# Fitting a helical minibinder to a DeoR/GlpR regulator

The site on this DeoR/GlpR transcriptional regulator poses a mixed chemical problem. A helix presents hydrophobic side chains right beside charged ones, while the neighboring strands and loops interleave apolar groups with polar backbone. A 71-residue minibinder has to meet both surfaces from one helical frame. Nothing here is measured experimentally: structures and binding effects alike are computational predictions.

Target sequence: MIKAERQRLILGMLNGDGVVSVEQLAEKSGSSSITIRRDLIDLERQGRLNRTHGGATLVENLHAYARYEGGTYEDRTNTHVDRKRRIAARAAQLVSDGDSLLINAGSTTTAFARALVHHKNLQIVTNGLTVAIEVGKNPSFGVFVLAGILDTKKMATVFQPDSGDLRGIRAPAAFLGVVGVRIPDGPMMLTPQEARMNQAFIDASTEVTLLVDSSKFEAEAMYRIVPCERISRIVTDEGLSFSHREQMERLGIEVIVASDDRSLTEPD

Starting binder sequence: SKEELTEEEKEDLEVLLKILRQFIQQAGMDPEEAEKKYEEIKKEVLELPPPEQIKAVIEAIKIYLKMPRKQ

Computed backbone of the complex, before any changes:
């Protein structure tokens, strides 16, 4: 395994588990413990991890930085990154200057925030710190981050759904990433707290757009946010099956397939 | 150390500082007191080694995110 591939493996395992040992890394990579320790020294000097007695732990700044770039560093080199970029670009075409948006946390919604680069005077409410960073680079945007406990692994605030921050907020549009979509049940999350937070976004909005790649239609998740009838539209990629598309359209959900057809000029 | 922030990291730090300022202003203190508090925290962050600066701003943000002040 070459050095660059091995170091990506190290960071990927660390991002998933939060802590790794030299023995686990040596076994997984097929490399010696000496080679792994040398890699950990190099990565620590770069600020990419913290070394421990026999391995490494996550650096919160570095982990957060990796998520700024559209998720884990592994997502930058695979087809899911391309799908997320296409979905984000297509979703950005749904947004007009001056719009007020609710945007949740996640890699697809962070990519969406990045795609809003040419818009003007947007007002954005989010619980995603990575979303806020991307949209905050445009000085014409108003950006509000919902208060709560910051989960630094997800770079998202965990807020109380009944908090005053959302009280009285009505926005025309919510743009939400989710971990799964089960038809006819609805969009899904991995925890009941995440499901309740996303229900609050939906309750505060007029139209709800899901930003999901096609793999999310096969994902296992337990906690429904809302019934499918509460969803206005889904933006996804070409991997969506005909059966899933037909089922969603029968439920009244508009399905937009983001393609790599560049008949429109790329936004950046 | 000789480690420096990338240009993207510098942009991220600038936005994170703006977010921090927002939350300090919303913490229910006098606006001038909030600005002085922000400037003191900003100064302390920028005196840290560059690889530590983004983490330090995120930790400060965690403090001010917990309790919205206004009703």
């Amino acid at each position: 395994m070459i050095k660059a591939e091995r170091q990506r493996l190290i960071l990927g395992m660390l991002n998933g588990d939060g802590v790794v040992s030299v023995e686990q890394l040596a076994e997984k990579s097929g490399s010696s413990s000496i080679t792994i320790r040398r890699d950990l020294i190099d990565l620590e000097r770069q600020g990419r991890l913290n070394r421990t007695h026999g391995g490494a732990t996550l650096v919160e700044n570095l982990h957060a930085y990796a998520r700024y770039e559209g998720g884990t560093y592994e997502d930058r080199t695979n087809t899911h990154v391309d799908r997320k970029r296409r979905i984000a670009a297509r979703a950005a075409q749904l947004v007009s200057d001056g719009d007020s948006l609710l945007i949740n946390a996640g890699s697809t919604t962070t990519a969406f925030a990045r795609a809003l680069v040419h818009h003007k005077n947007l007002q954005i409410v989010t619980n995603g710190l990575t979303v806020a960073i991307e949209v905050g680079k445009n000085p014409s945007f108003g950006v509000f981050v919902l208060a709560g406990i910051l989960d630094t692994k997800k770079m998202a605030t965990v807020f109380q759904p009944d908090s005053g921050d959302l009280r009285g907020i009505r926005a025309p549009a919510a743009f939400l990433g989710v971990v799964g979509v089960r038809i006819p049940d609805g969009p899904m999350m991995l925890t009941p707290q995440e499901a309740r937070m996303n229900q609050a976004f939906i309750d505060a909005s007029t139209e709800v757009t899901l930003l999901v790649d096609s793999s999310k239609f096969e994902a296992e998740a337990m906690y429904r946010i809302v019934p499918c009838e509460r969803i206005s539209r889904i933006v996804t990629d070409e991997g969506l099956s005909f059966s899933h598309r037909e089922q969603m359209e029968r439920l009244g959900i508009e399905v937009i397939v983001a393609s790599d057809d560049r008949s429109l000029t790329e936004p950046d | 150390s000789k480690e420096e922030l990338t240009e993207e990291e510098k942009e991220d730090l600038e936005v994170l500082l703006k977010i921090l300022r927002q939350f300090i202003q919303q913490a229910g203190m006098d606006p001038e007191e909030a600005e002085k508090k922000y400037e003191e925290i900003k100064k302390e962050v920028l005196e840290l080694p560059p690889p530590e600066q983004i983490k330090a701003v995120i930790e400060a943000i965690k403090i001010y995110l917990k309790m919205p002040r206004k009703q």

At the start, binder helix 1 lies against the target helix. Binder V15, L16 and I19 together cover target L129, A132, I133, G136 and K137, and binder F23 reaches target V145. Binder E11 and D12 meet target K137, and binder E8 sits near the like-charged target E134. From helix 3, binder K62 and L65 contact the region around target G148 and L150. Each design is compared with its parent, the best design up to that point.

## Helix 1 and the binder's periphery

The first design combines V15L with K66Q, and predicted affinity decreases sharply. In the parent, binder V15 rests against target I133, G136 and K137, while binder K66 only grazes target G148. The variant has no reliable pose to inspect. Leucine may be too long for such a close approach to the target helix, but the two substitutions cannot be separated.

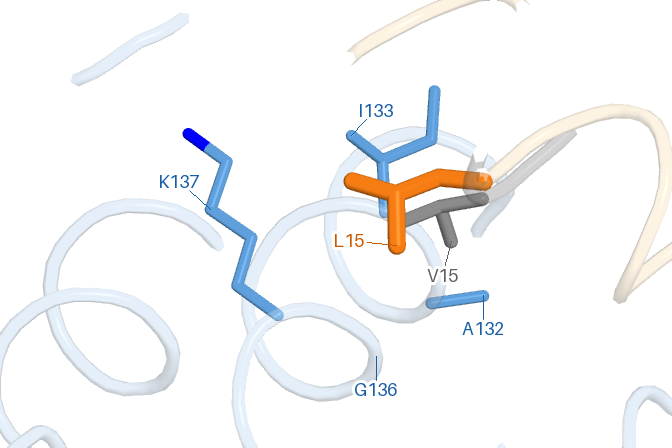
V15L beside target A132, I133, G136 and K137, with the old side chain in gray, the new one in orange and target residues in blue. Throughout, dashed lines are the polar contacts of just the one model drawn; the text counts only contacts that most of the models share.

With E3Y and D12R, the design underperforms in silico. Binder position 3, in a loop, makes no lasting contact either way. Binder R12 still lies on target I133, but the salt bridge to target K137 is gone, the pose shifts, and binder I19 leaves target A132. Placing a positive charge near that lysine is a plausible cost.

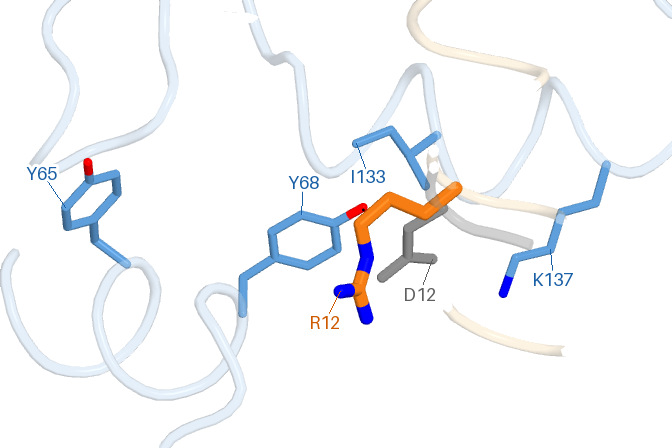
D12R with target Y65, Y68, I133 and K137.

Together, I41T, L48A and K66A are predicted to be advantageous, and this design becomes the parent. Binder positions 41, in helix 2, and 48, in a loop, have no persistent target contact before or after. K66A removes a glancing touch on target G148, and as the binder shifts, its K62 loses target T152. These contacts do not explain the gain.

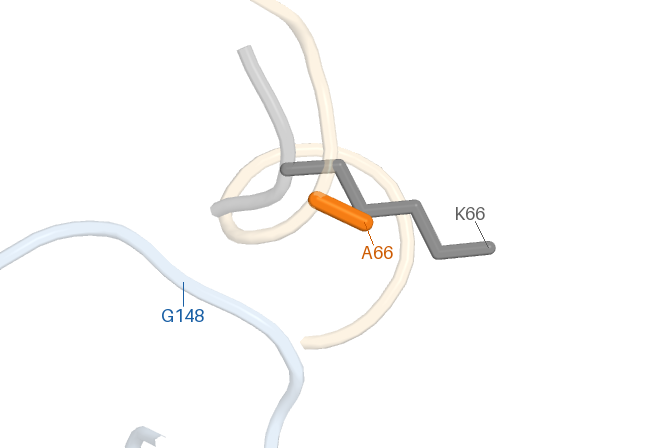
K66A next to target G148.

D12T with L16K is predicted to be severely damaging, and no dependable pose emerges. The parent's L16 covers target L129 and I133, so a lysine there would probably have to shed water without finding a countercharge. The aspartate that pairs with target K137 is removed as well.

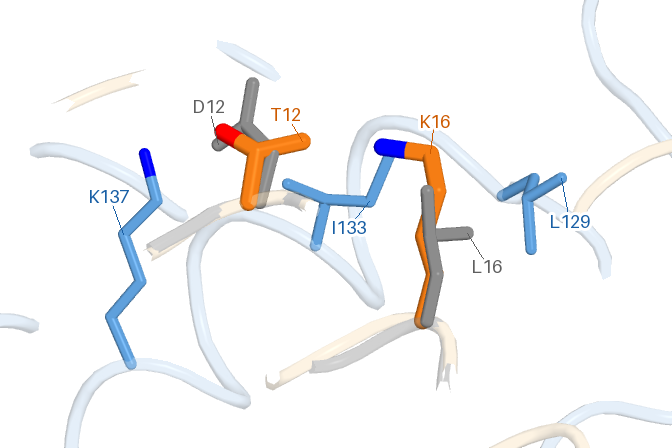
D12T and L16K laid onto the parent's pose, with target L129, I133 and K137.

A design carrying L16R, F23D and I58Q underperforms badly in silico and cannot be placed with confidence. In the parent, binder L16 sits on target L129 and I133, binder F23 lies over target V145 and A147, and binder I58 brushes target L150, T152 and M155. Introducing charge at two apolar patches is the likely trouble, though no substitution is isolated.

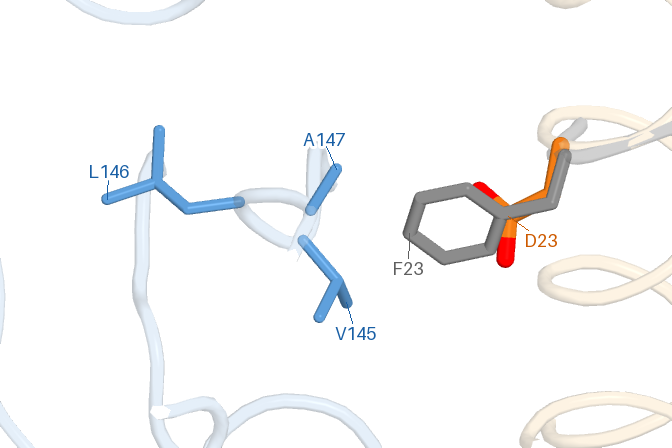
F23D superposed on the parent's pose, near target V145, L146 and A147.

D12I alone is predicted to be tolerated, with essentially no change, and the parent stays. In a shifted pose, isoleucine keeps the contact with target I133 and gives up the salt bridge to target K137. That ion pair therefore looks dispensable, perhaps because apolar packing makes up for it.

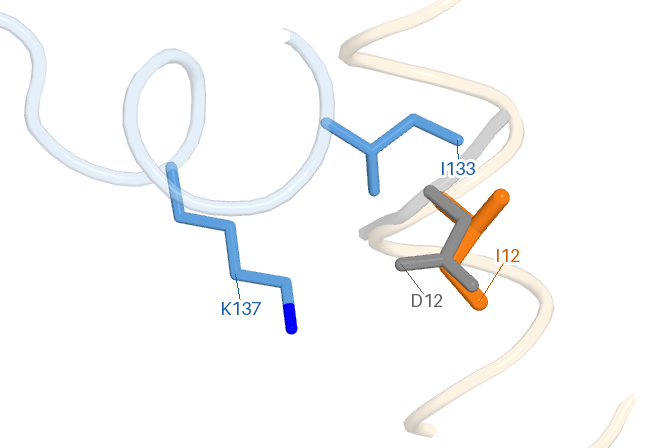
D12I alongside target I133 and K137.

## The target's G148 loop and I133 patch

Predicted affinity falls steeply with I19F, Q22M and L65Y. The parent's I19 contacts target L129 and V145, its Q22 skims the target strand from V143 to V145, and its L65 meets target G148 and L150. The variant yields no trustworthy pose. Two new aromatic rings may be more than this surface can accommodate.

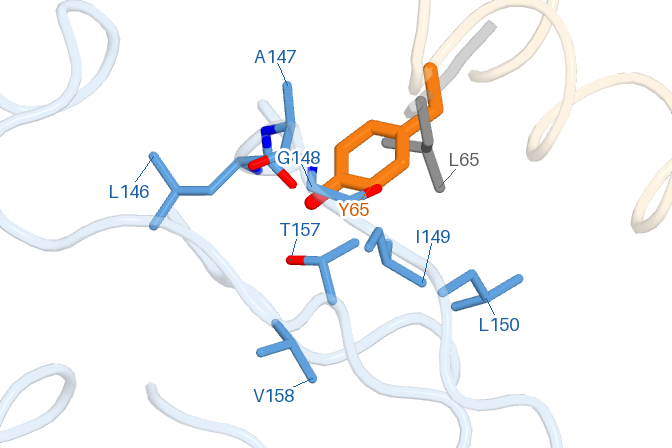
L65Y laid onto the parent's pose, with target L146 through L150, T157 and V158.

Pairing D12Q with L65Q also brings a large decrease in predicted affinity. Binder Q12 keeps target I133 without the salt bridge. Binder Q65 trades target G148 for I149 and hydrogen bonds to the backbone of target L150, while the pose moves and binder V15 loses target K137. A new hydrogen bond need not be a gain, and this one may not repay the cost of desolvating an amide.

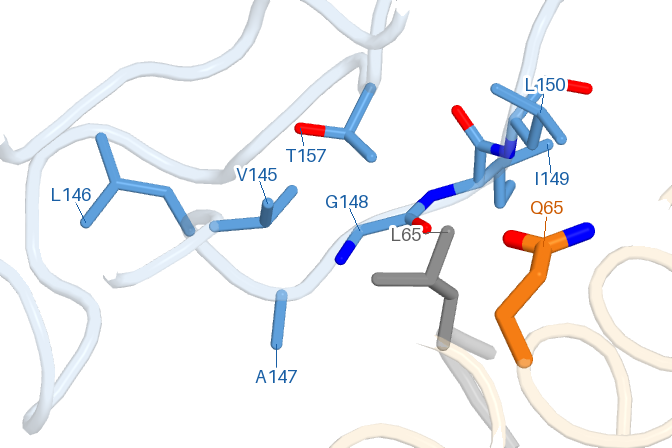
L65Q against target V145 through L150 and T157.

The combination of D12L and V15T is predicted to be highly damaging, leaving the pose uncertain. Since isoleucine is tolerated at binder position 12, suspicion falls on V15T. Threonine is about the size of valine, but it would bring a hydroxyl to the contact with target I133, G136 and K137, where valine offers only hydrocarbon.

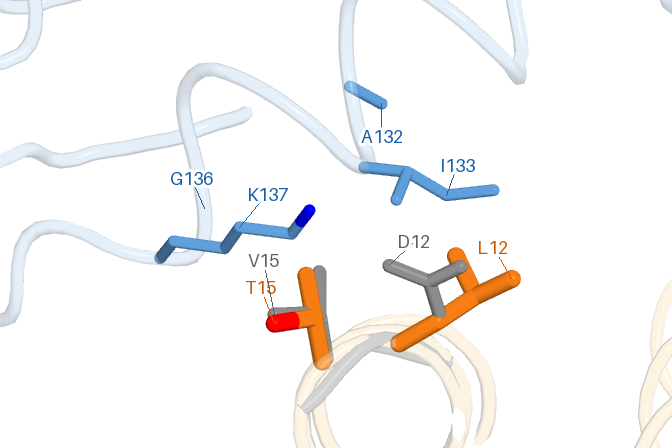
D12L and V15T overlaid on the parent's pose, with target A132, I133, G136 and K137.

With Q22W, I58Y and L65V, the design underperforms by a wide margin in silico and has no well-defined pose. Large aromatics replace binder residues that only lightly touch the target, near its F144 and M155 respectively. Valine, branched close to the backbone and less suited to a helix, replaces the leucine on target G148 and L150. Any of these could contribute.

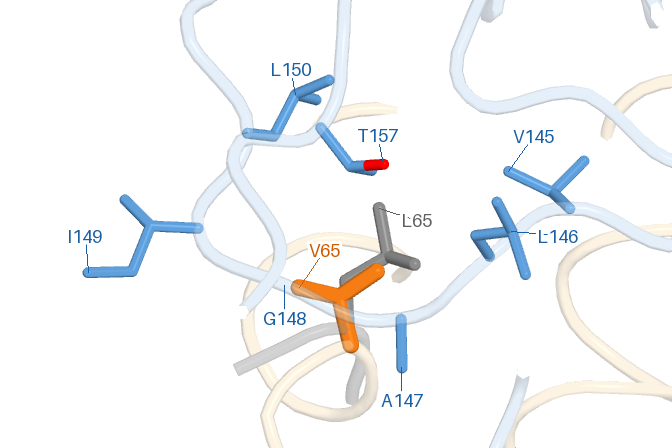
L65V placed on the parent's pose, beside target V145 through L150 and T157.

L16Q by itself greatly decreases predicted affinity. Leucine spans target L129 and I133, whereas glutamine holds only I133, and a regained contact between binder K62 and target T152 does not compensate. This single substitution suggests that binder position 16 needs a hydrophobic side chain, consistent with the designs carrying lysine or arginine there.

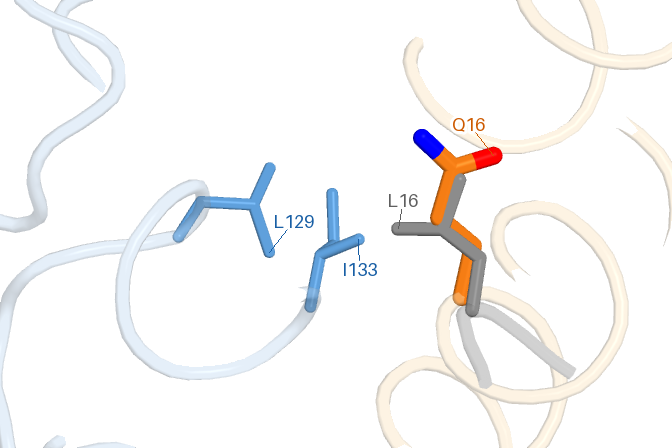
L16Q with target L129 and I133.

The design with E11Q and D12A outperforms the parent in silico, and both substitutions are carried forward. Binder Q11 lies against target K137 as the glutamate did. Binder A12 loses the salt bridge but touches target L62 as well as I133, and in the adjusted pose binder V15 leaves target K137. A small side chain may let the helix settle better, although the gain belongs to the pair.

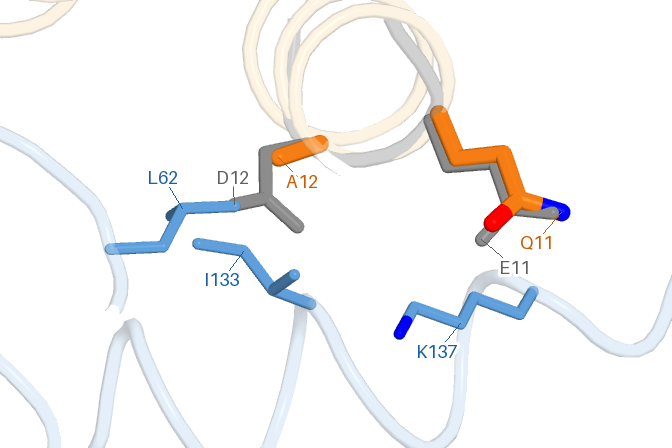
D12A and E11Q near target L62, I133 and K137, with the old binder laid onto the new pose.

## The target strand at F144 and V145

L16E, I19A and Q26M together are predicted to be very damaging, and no convincing pose is found. In the parent, binder L16 contacts target I133, binder I19 bridges target L129 and V145, and binder Q26 just reaches target F144 and A147. Charging position 16 while shortening position 19 probably dismantles the hydrophobic center, which obscures any effect of the methionine.

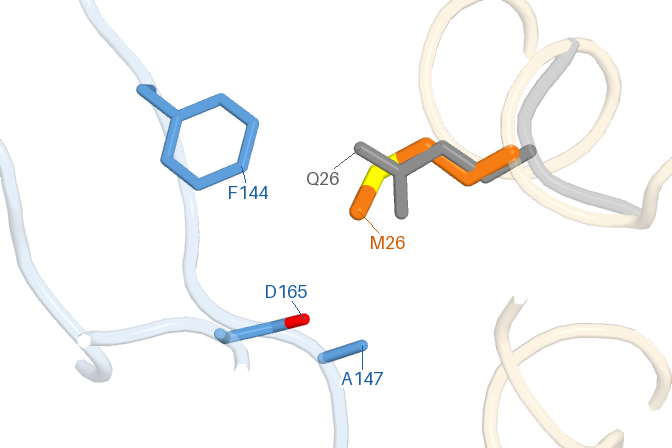
Q26M laid onto the parent's pose, with target F144, A147 and D165.

Q22I, on its own, causes a steep drop in predicted affinity. In this parent, binder Q22 rests on target F144 and hydrogen bonds to the backbone of target V145. Isoleucine cannot make that bond and instead contacts target A132 and I133. The binder shifts: its K18 and I19 gain target I133 and its Q26 gains target F144, but its V15 loses target I133 and its Q11 loses target K137. The glutamine appears to hold helix 1 in register.

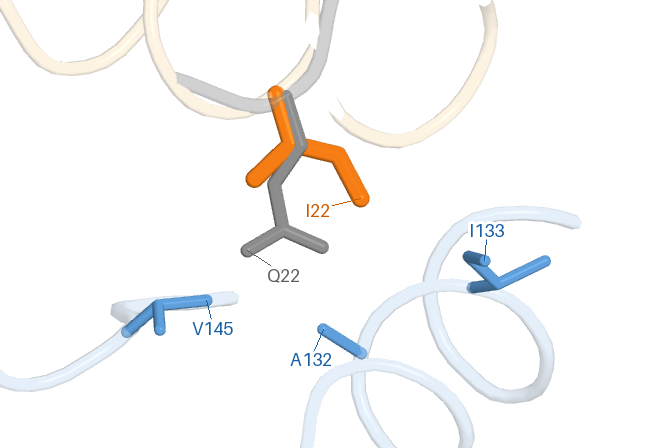
Q22I with target A132, I133 and V145, the old binder superposed on the new pose.

## Helix 3 and the flanks of helix 1

Predicted affinity increases with L65A, which gives the new parent. Leucine at this point leans on target A147. With alanine, the binder's backbone hydrogen bonds to that of target G148, recovering a bond seen in the starting design, and binder A66 picks up target I149. Trimming the side chain seems to make it easier for the two main chains to meet.

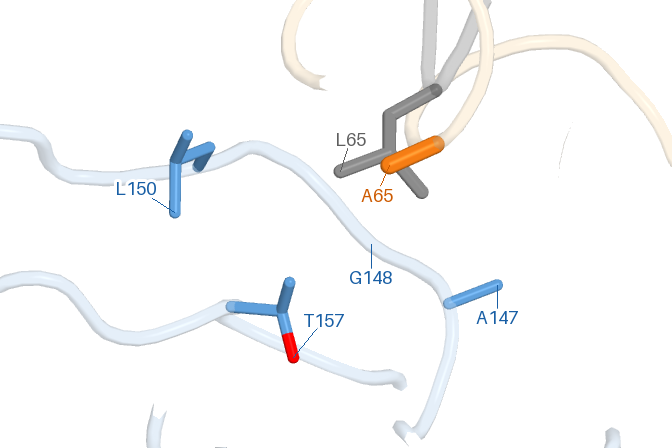
L65A among target A147, G148, L150 and T157.

E8Q with V15Y underperforms heavily in silico. The parent's E8, though close to target E134, forms a salt bridge with target K137, and glutamine keeps no stable contact. Binder Y15 adds target K137 to valine's contacts with target I133 and G136, yet the pose shifts and binder R69 comes off target A147. The ring's bulk, the lost ion pair or both may be responsible.

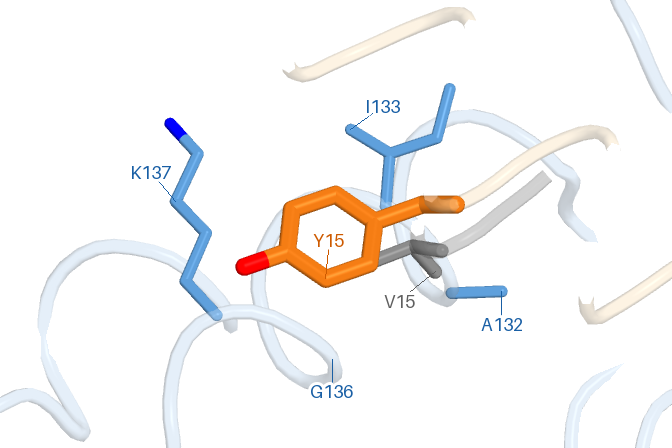
V15Y facing target A132, I133, G136 and K137.

Combining Q26M and A65Y is predicted to be strongly damaging. Binder position 26 remains marginal to the interface. Binder Y65 spreads over target G148, I149 and L150, exchanging the main-chain bond with G148 for a hydrogen bond to the L150 backbone. As the binder moves, its F23, A66 and R69 lose target L146, I149 and A147 respectively. The tyrosine probably makes its contacts at the expense of its neighbors.

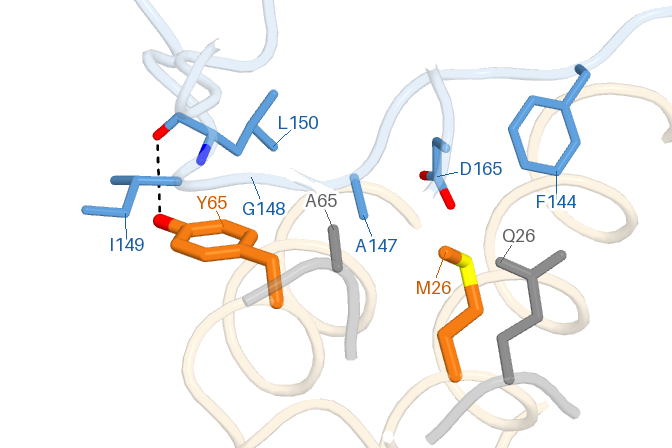
A65Y and Q26M with target F144, A147 through L150 and D165.

I24V leaves predicted affinity about unchanged, and the parent is retained. Neither side chain at binder position 24 makes a sustained target contact, which fits a neutral result for the removal of one carbon.

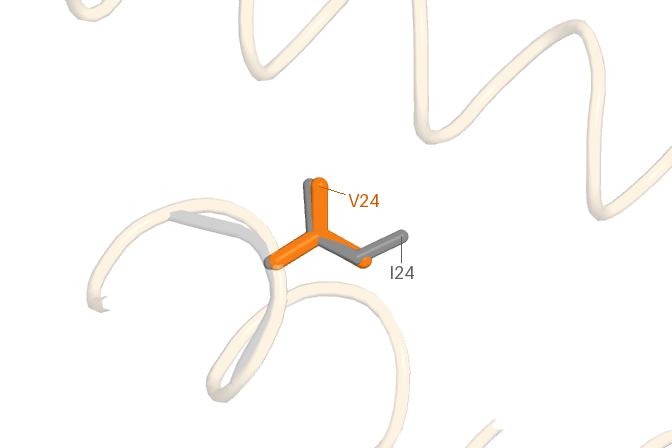
I24V with the old binder laid onto the new pose and no target residue near enough to draw.

## What the target wants from a binder

The best design overall is the one produced by L65A, carrying E11Q, D12A, I41T, L48A, L65A and K66A. It far outperforms the starting binder in silico, and its interface is predicted with confidence.

Final binder sequence: SKEELTEEEKQALEVLLKILRQFIQQAGMDPEEAEKKYEETKKEVLEAPPPEQIKAVIEAIKIYAAMPRKQ

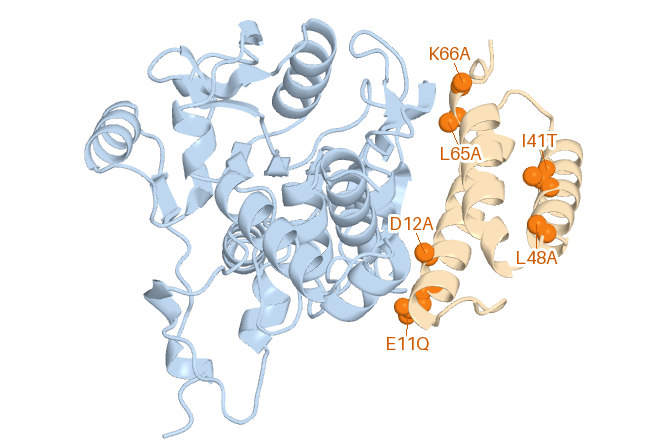
The final complex, with the target in pale blue, the binder in pale orange and side chains that differ from the start as orange spheres.

The predictions favor a hydrophobic stripe along binder helix 1: V15 on target I133 and G136, L16 on target L129 and I133, I19 on target L129 and V145, and F23 on target V145 through A147. The case for leucine at 16 is the most direct, since the others change only in combination. Beside this stripe, they favor glutamine at binder position 22, hydrogen bonded to the backbone of target V145. Near target K137, neutral Q11 and small A12 on the binder are preferred as a pair, while binder E8 supplies a salt bridge.

On helix 3, the predictions favor alanine at binder position 65, with its backbone bonded to target G148 and binder A66 against target I149. Binder I58 and K62 cover target M155 and L150 respectively, and binder R69 pairs with target D165, although none of these three is tested alone.

The predictions argue against polar or charged groups in the hydrophobic stripe, extra bulk at binder positions 15, 19 and 65, and an apolar replacement for binder Q22. On this surface, added side-chain contacts often come with lower predicted affinity when they displace the packing and backbone hydrogen bonds already in place.